# Mutating a nanobody against a DUF4180 protein from Providencia

An aspartate set in a helix, with a methionine beside it and a leucine one turn away, marks the site examined here on a DUF4180 domain-containing protein from Providencia. The binder was a nanobody of 114 residues, numbered sequentially rather than by an antibody scheme.

Target sequence: MNYQIVTINESPTLIFQNLPTQINDLLNLVMDASLTEGIKTIALPVDELAPAFFTLSSGYAGELLQKLTNYAIHTLIIGDIEHVKKQSKPFNDFVLEANKGHSINFINML

Starting nanobody: DVQLQESGGGLVQAGGSLRLSCAASGSILSFNIVGWWRQAPGKEREFVARILNGEDTKLADSVKGRFTISIDSAENTLALQMNRLKPEDTAVYYCFAHRDNVYWGQGTQVTVSS

The predicted pose of the binder on its target:
């Protein structure tokens, strides 16, 4: 089982686990669940994301999150990212910009 | 760019059957997810059925036992066989597909009269 449905602040949310590392497999997992459950808020655990997600120049995070946003999915990235933010100014800046909006939010815990 | 075109909608009496088809401009088997959503007047779109990776089928609870989803690879179409139709099945039915993006058809009207 790759997800649970939990209501958070009166909004049903797909909380994913056992994430595939390949971006297309992750997109397929998320989109299958979102389309079949009719739920557009998801949570991805940060410690299961592929390492390329945290290297912005890889394009992984940009492609993943842009497609999820284009699909009108609100994406929560959950978990402790302080180490990554300290090691990468570009990633820290990306997190700060994302958190100003409503499409992608990095949060420590639900 | 991918184009999806639905056909087979129409007016049918309750208890009747309709078969919807969705033609794709590329190979239907190239998509990871293909399926059907519907939208009744004044309601949000709702999931009807999908095929994952060409073989794993799922139907909404409201249509299980009445609807069947299939791929016709020879005609390169996705089909929805709708049996024992009810007035609450009245909606615009949209074909969708996912591969590198999500693609939607323009929709086909299904109207079930009592």
């Amino acid at each position: 089982m790759n997800y649970q449905i939990v209501t958070i602040n009166e909004s049903p949310t797909l909380i994913f686990q056992n994430l595939p590392t390949q971006i297309n497999d992750l997109l397929n997992l998320v989109m299958d669940a979102s389309l079949t459950e009719g739920i557009k808020t998801i949570a991805l655990p940060v410690d299961e994301l592929a390492p390329a997600f945290f290297t912005l120049s890889s394009g992984y995070a940009g492609e993943l999150l842009q497609k999820l946003t284009n699909y009108a999915i609100h994406t929560l990235i959950i978990g402790d990212i302080e180490h990554v933010k300290k090691q990468s100014k570009p990633f820290n800046d990306f997190v700060l910009e994302a958190n100003k909006g409503h499409s992608i939010n990095f949060i420590n815990m639900l | 760019d991918v184009q999806l075109q639905e056909s087979g909608g129409g007016l049918v009496q309750a208890g009747g059957s309709l078969r919807l088809s969705c033609a794709a401009s590329g190979s239907i088997l190239s998509f990871n997810i293909v399926g059907w959503w519907r939208q009744a007047p004044g309601k949000e779109r709702e999931f009807v059925a999908r095929i994952l990776n060409g073989e794993d089928t799922k139907l909404a609870d409201s249509v299980k036992g009445r609807f069947t989803i299939s791929i016709d690879s020879a005609e390169n179409t996705l089909a929805l066989q709708m049996n024992r139709l009810k007035p609450e099945d009245t909606a615009v039915y949209y074909c969708f597909a996912h591969r590198d993006n999500v693609y939607w058809g323009q929709g086909t009207q299904v109207t079930v009269s009592s």

Nothing was measured in a laboratory: every structure was predicted, and every effect was judged from the computed interface.

The site was mostly helical. The target's Asn28, Met31, Asp32, Leu35, Thr36 and Glu37 lay along one stretch, with Tyr71 nearby, and the nanobody met them with all three CDR loops and the framework residues Trp37 and Phe47. Each mutant was built on and compared with the best design so far, called the reference.

## 1. H98R

The binder's His98, in CDR3, packed against the target's Leu27, Asn28, Met31 and Tyr71 and hydrogen-bonded to Tyr71. With H98R, the nanobody was predicted to bind more loosely than the reference. No reliable pose emerged. A long, charged arginine probably suited this largely nonpolar patch less well than a compact ring.

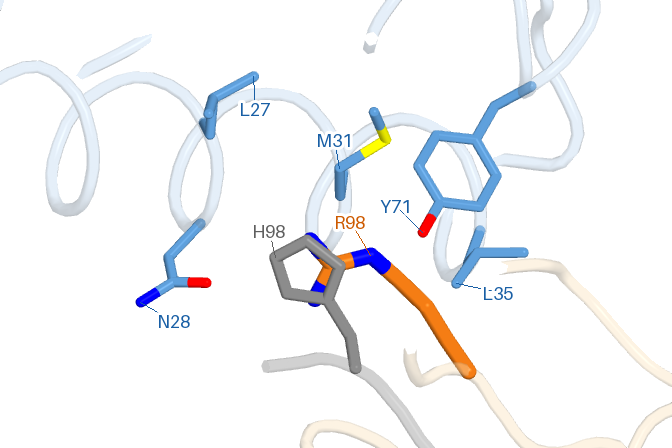
H98R near the target's Leu27, Asn28, Met31, Leu35 and Tyr71, with the old side chain in gray, the new in orange and target residues in blue. Only one of the repeated predictions is pictured each time, with dashes for its possible hydrogen bonds; some don't hold up in repeat predictions, and the text doesn't count them.

## 2. R50K

R50K altered the CDR2 arginine that formed a salt bridge with the target's Asp32. Predicted binding moved downward, and the mutant could not be placed with confidence. Lysine kept the charge, which suggested that arginine's reach or its flat guanidinium group, able to donate several hydrogen bonds, also mattered.

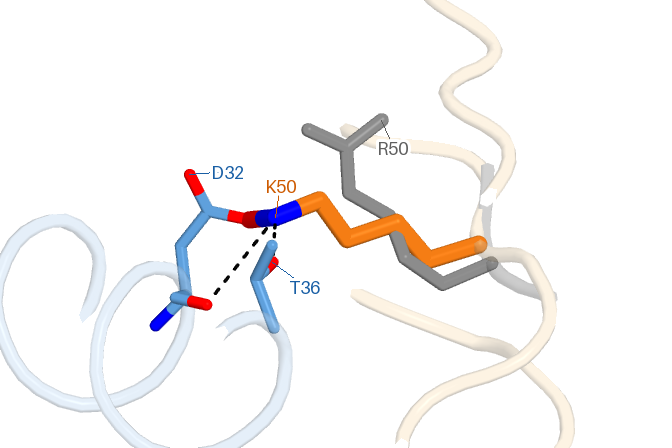
R50K beside the target's Asp32 and Thr36.

## 3. N32D and T57I

The binder's Asn32, in CDR1, touched and hydrogen-bonded to the target's Asn28, while Thr57 in CDR2 had no steady partner. The mutant carrying N32D and T57I was classed as lowering predicted affinity. Its pose was uncertain. Asn32's contact made N32D the likelier cause, but this pair alone could not establish that.

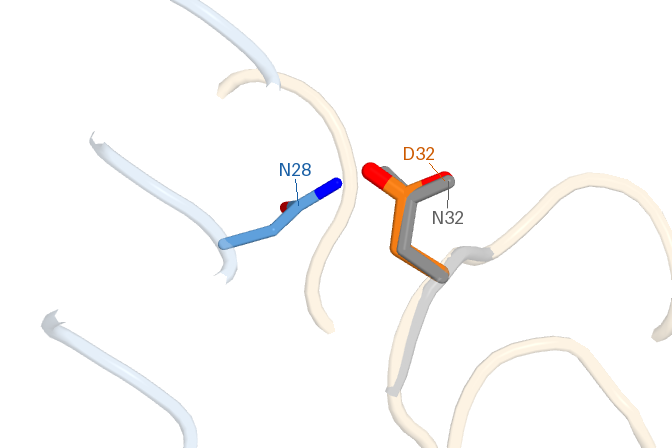
N32D, laid onto the earlier design's pose, with the target's Asn28.

## 4. N32D

N32D was next made alone, replacing the amide that met the target's Asn28. It seemed to diminish modelled affinity, again leaving no dependable pose, so T57I was not needed for a loss. Aspartate cannot donate a side-chain hydrogen bond, and its charge may have been unwelcome near the target's own Asp32.

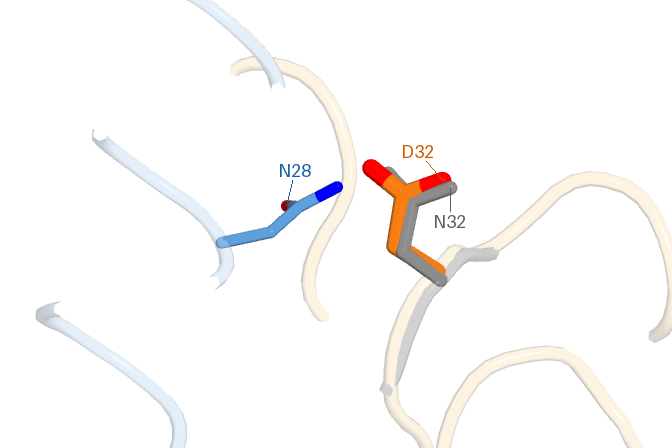
N32D and the target's Asn28, with the mutant superimposed on the earlier pose.

## 5. I33P and D100S

I33P replaced a CDR1 isoleucine lying against the target's Met31 and Asp32, and D100S changed a CDR3 residue whose backbone hydrogen-bonded to the target's Lys67. Predicted affinity was compromised, and the arrangement of the complex was unresolved. Proline may have distorted CDR1, or serine loosened CDR3; the effects could not be separated.

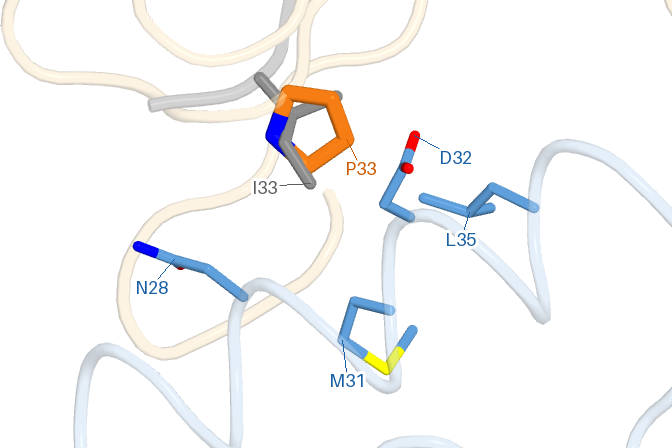
I33P among the target's Asn28, Met31, Asp32 and Leu35.

## 6. R50L

R50L put a hydrocarbon side chain in place of the arginine paired with the target's Asp32. Binding afterwards was predicted to be weaker, with no trustworthy pose. Leucine cannot form a salt bridge and presumably left the carboxylate without a partner.

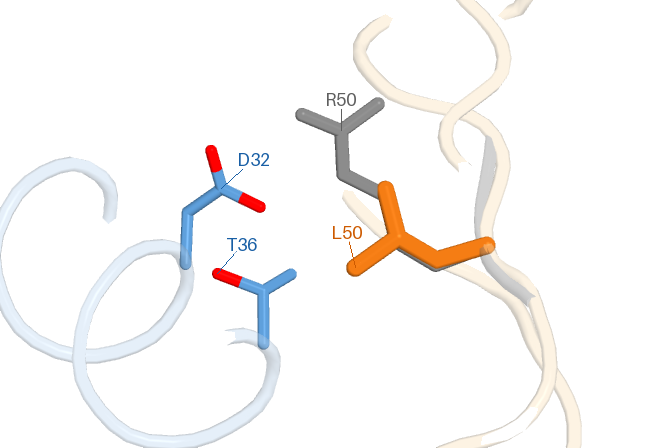
R50L, laid onto the earlier pose, near the target's Asp32 and Thr36.

## 7. N32D and R50S

N32D and R50S changed the binder's polar partners of the target's Asn28 and Asp32, respectively. The result was a looser predicted binder than the reference, and its position on the target remained uncertain. Serine was probably too short to reach the aspartate, but N32D had been unfavorable alone, so the share due to R50S was unknown.

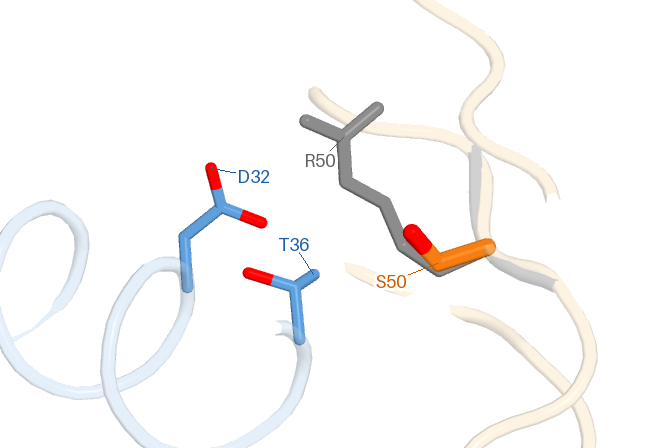
R50S, superimposed on the earlier pose, with the target's Asp32 and Thr36.

## 8. I33R

I33R introduced a positive charge where isoleucine had packed against the target's Met31 and Asp32. The direction of predicted binding was downward, and no convincing complex was obtained. Despite the nearby acid, the position seemed to call for compact nonpolar packing, and the binder's Arg50 already supplied a countercharge.

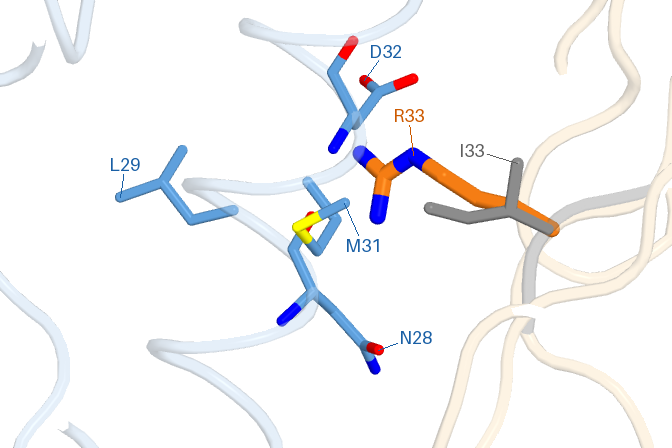
I33R, laid onto the earlier pose, near the target's Asn28, Leu29, Met31 and Asp32.

## 9. K58R

The binder's Lys58, in CDR2, rested on the target's Thr36 and formed a salt bridge with Glu37. K58R was rated as roughly preserving predicted affinity. Arginine kept the Thr36 contact but not the salt bridge, suggesting that this ion pair contributed little. The mutation was not retained.

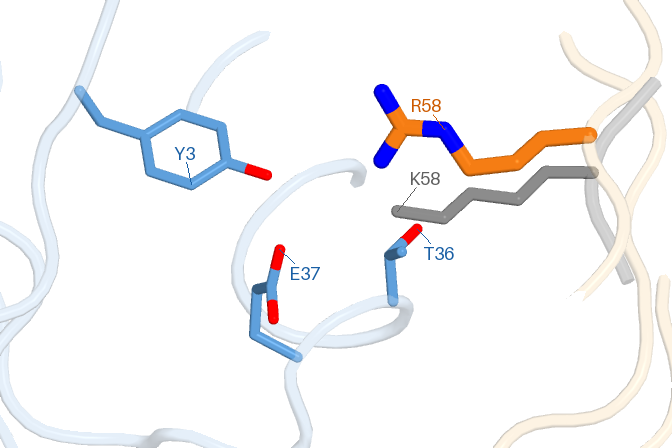
K58R with the target's Tyr3, Thr36 and Glu37.

## 10. D100W

D100W placed a large indole on the CDR3 residue whose backbone bonded to the target's Lys67. It appeared to reduce computed affinity, and the mutant had no well-defined pose. A backbone bond can in principle survive substitution, so the contact alone did not explain the loss. Aspartate may have supported the loop's shape or been attracted to the lysine.

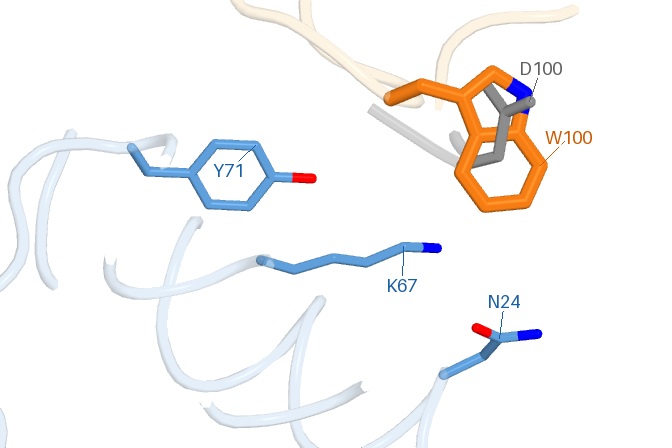
D100W near the target's Asn24, Lys67 and Tyr71.

## 11. H98F and N101D

H98F and N101D both lay in CDR3, where His98 contacted the target's Leu27, Asn28, Met31 and Tyr71, and Asn101 only grazed Tyr71. Predicted affinity was greatly improved, and this mutant became the reference.

Phe98 packed against the same four residues without histidine's hydrogen bond to Tyr71, and Asp101 remained marginal. Elsewhere, the salt bridge from the binder's Lys58 to the target's Glu37 disappeared. A more hydrophobic ring against methionine and tyrosine was a plausible source of the gain, although neither mutation was tested alone.

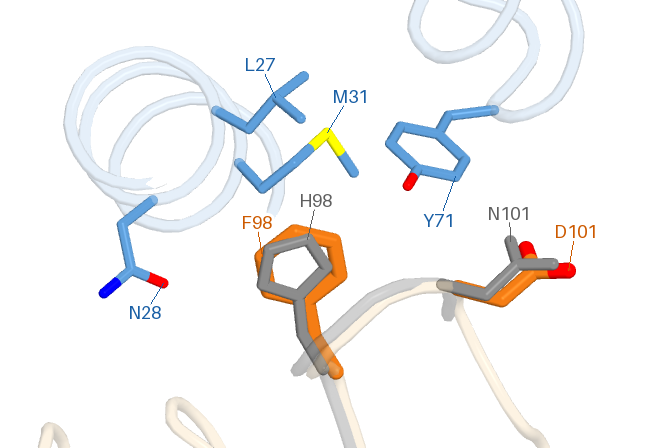
H98F and N101D with the target's Leu27, Asn28, Met31 and Tyr71.

## 12. F96H

F96H exchanged the CDR3 phenylalanine lying on the target's Leu35 for a smaller, polar ring. Modelled binding became much weaker, and no pose could be assigned confidently. The leucine, also contacted by the binder's Trp37, probably needed a nonpolar cover that histidine could not provide.

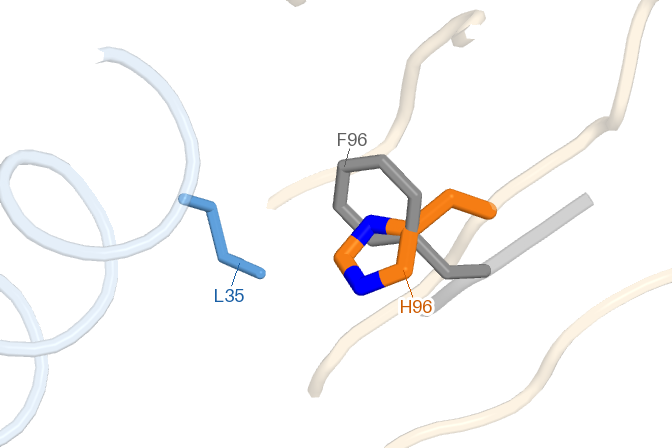
F96H beside the target's Leu35.

## 13. I33V and V102A

I33V and V102A shortened two nonpolar side chains: Ile33 on the target's Met31 and Asp32, and Val102, in CDR3, on its Tyr71. The resulting nanobody was expected to bind far more loosely than the reference and lacked a credible pose. Trimming both may have left gaps in the packing, though either could have been responsible.

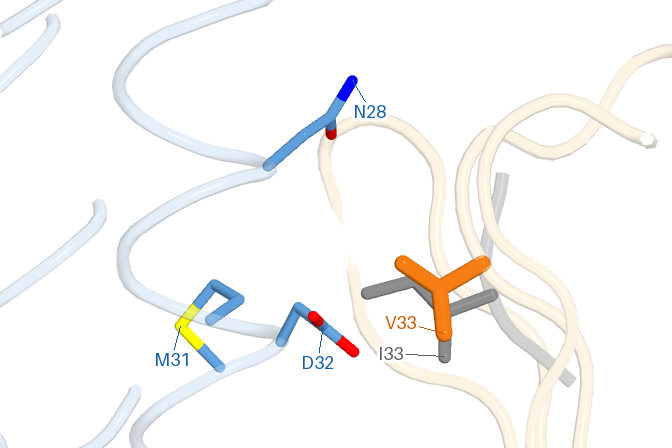
I33V near the target's Asn28, Met31 and Asp32.

## 14. I33L and F98Y

I33L rearranged the branching of the residue against the target's Met31 and Asp32, while F98Y added a hydroxyl to the ring against Leu27, Asn28, Met31 and Tyr71. Predicted binding moved in neither direction appreciably, and the reference was kept.

Leu33 now touched Asp32 and Leu35, and Tyr98 touched only Met31 and Tyr71. Similar size and character probably preserved the essential packing, although opposing effects could have cancelled.

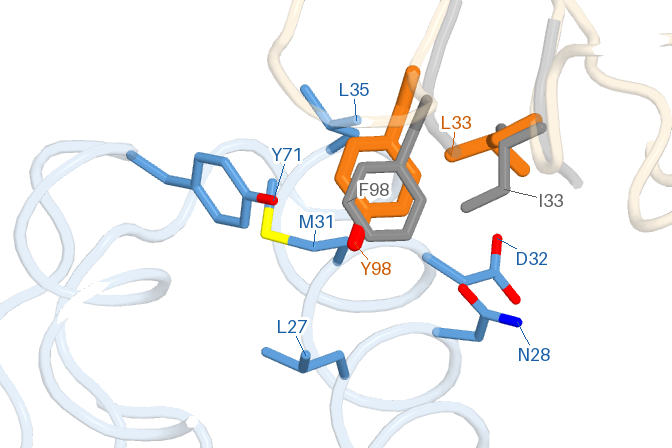
F98Y and I33L with the target's Leu27, Asn28, Met31, Asp32, Leu35 and Tyr71.

## 15. E55G

E55G removed the side chain of a CDR2 glutamate that had no consistent contact with the target. It was classed as enhancing predicted affinity, and the mutant became the reference. Gly55 made no steady contact either, so the interface offered no direct explanation. Glycine may have eased a turn in the loop, or losing a negative charge may have helped near an acidic site.

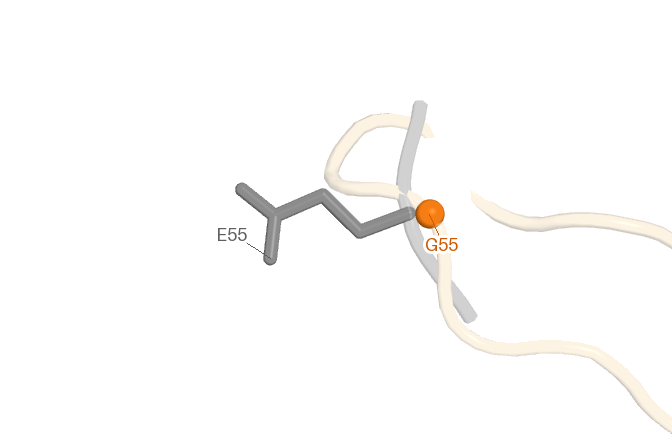
E55G, with no target residue close enough to be drawn.

## 16. F98R and D101Y

In this reference, the binder's Phe98 packed on the target's Met31 and Tyr71, and Asp101 only brushed Tyr71. Together, F98R and D101Y seemed to diminish predicted affinity sharply, and neither was kept.

The pose shifted. Arg98 hydrogen-bonded to the target's Asn28, formed a salt bridge with Asp32 and packed on Leu35, while Tyr101 stayed peripheral. The binder's Ile33 gained Leu35, and its Trp37 and Glu44 reached the target's Lys40, the latter through a salt bridge. However, the binder's Asn32 lost Asn28, and Ile33 lost Met31. The new ion pairs apparently did not compensate for the displaced packing. This agreed with H98R, although a contribution from D101Y could not be excluded.

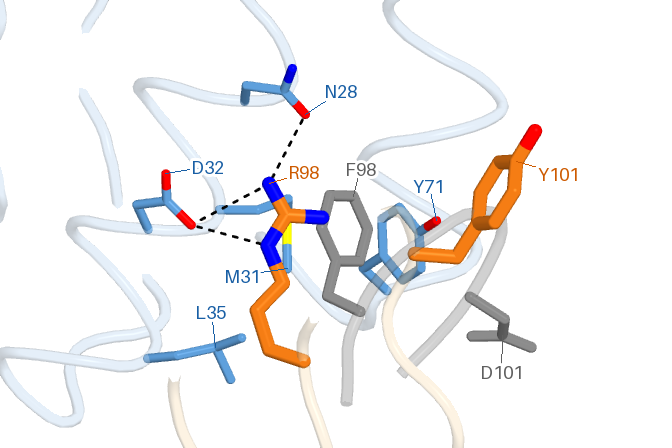
F98R and D101Y with the target's Asn28, Met31, Asp32, Leu35 and Tyr71.

## The resulting design

The best design overall was mutant 15, carrying E55G, H98F and N101D. Its predicted binding was far better than that of the starting nanobody, though confidence in the interface was only moderate. In this model, the binder's Trp37 packed on the target's Leu35 and Gly38 and hydrogen-bonded to the Leu35 backbone, while the backbone of Asp100 bonded to the target's Tyr71.

Final sequence: DVQLQESGGGLVQAGGSLRLSCAASGSILSFNIVGWWRQAPGKEREFVARILNGGDTKLADSVKGRFTISIDSAENTLALQMNRLKPEDTAVYYCFAFRDDVYWGQGTQVTVSS

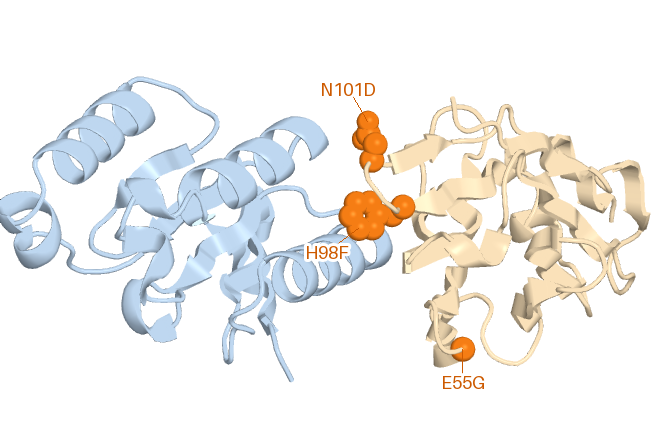
The whole final complex, with the target in pale blue, the binder in pale orange and side chains differing from the start as orange spheres.

## What the target wanted from a binder

The predictions favored nonpolar cover for the target's Met31, Leu35 and Tyr71. On the binder, this meant phenylalanine at 96, an uncharged aromatic ring at 98 and a full-sized aliphatic residue at 33, supported by Trp37 and by Phe47 on the target's Thr36. Phe98 had arrived together with Asp101, and Tyr98 and Leu33 were tolerated as a pair.

Two polar contacts were also favored: the binder's Arg50 with the target's Asp32, where even lysine fell short, and its Asn32 with the target's Asn28. Position 58 accepted lysine or arginine without needing a salt bridge, and glycine was preferred to glutamate at 55.

The models argued against arginine at 33 or 98, aspartate at 32, histidine at 96, tryptophan at 100, the pairing of Pro33 with Ser100, and shortening 33 and 102 together. Overall, they favored close hydrophobic packing around a few well-placed polar bonds over additional salt bridges.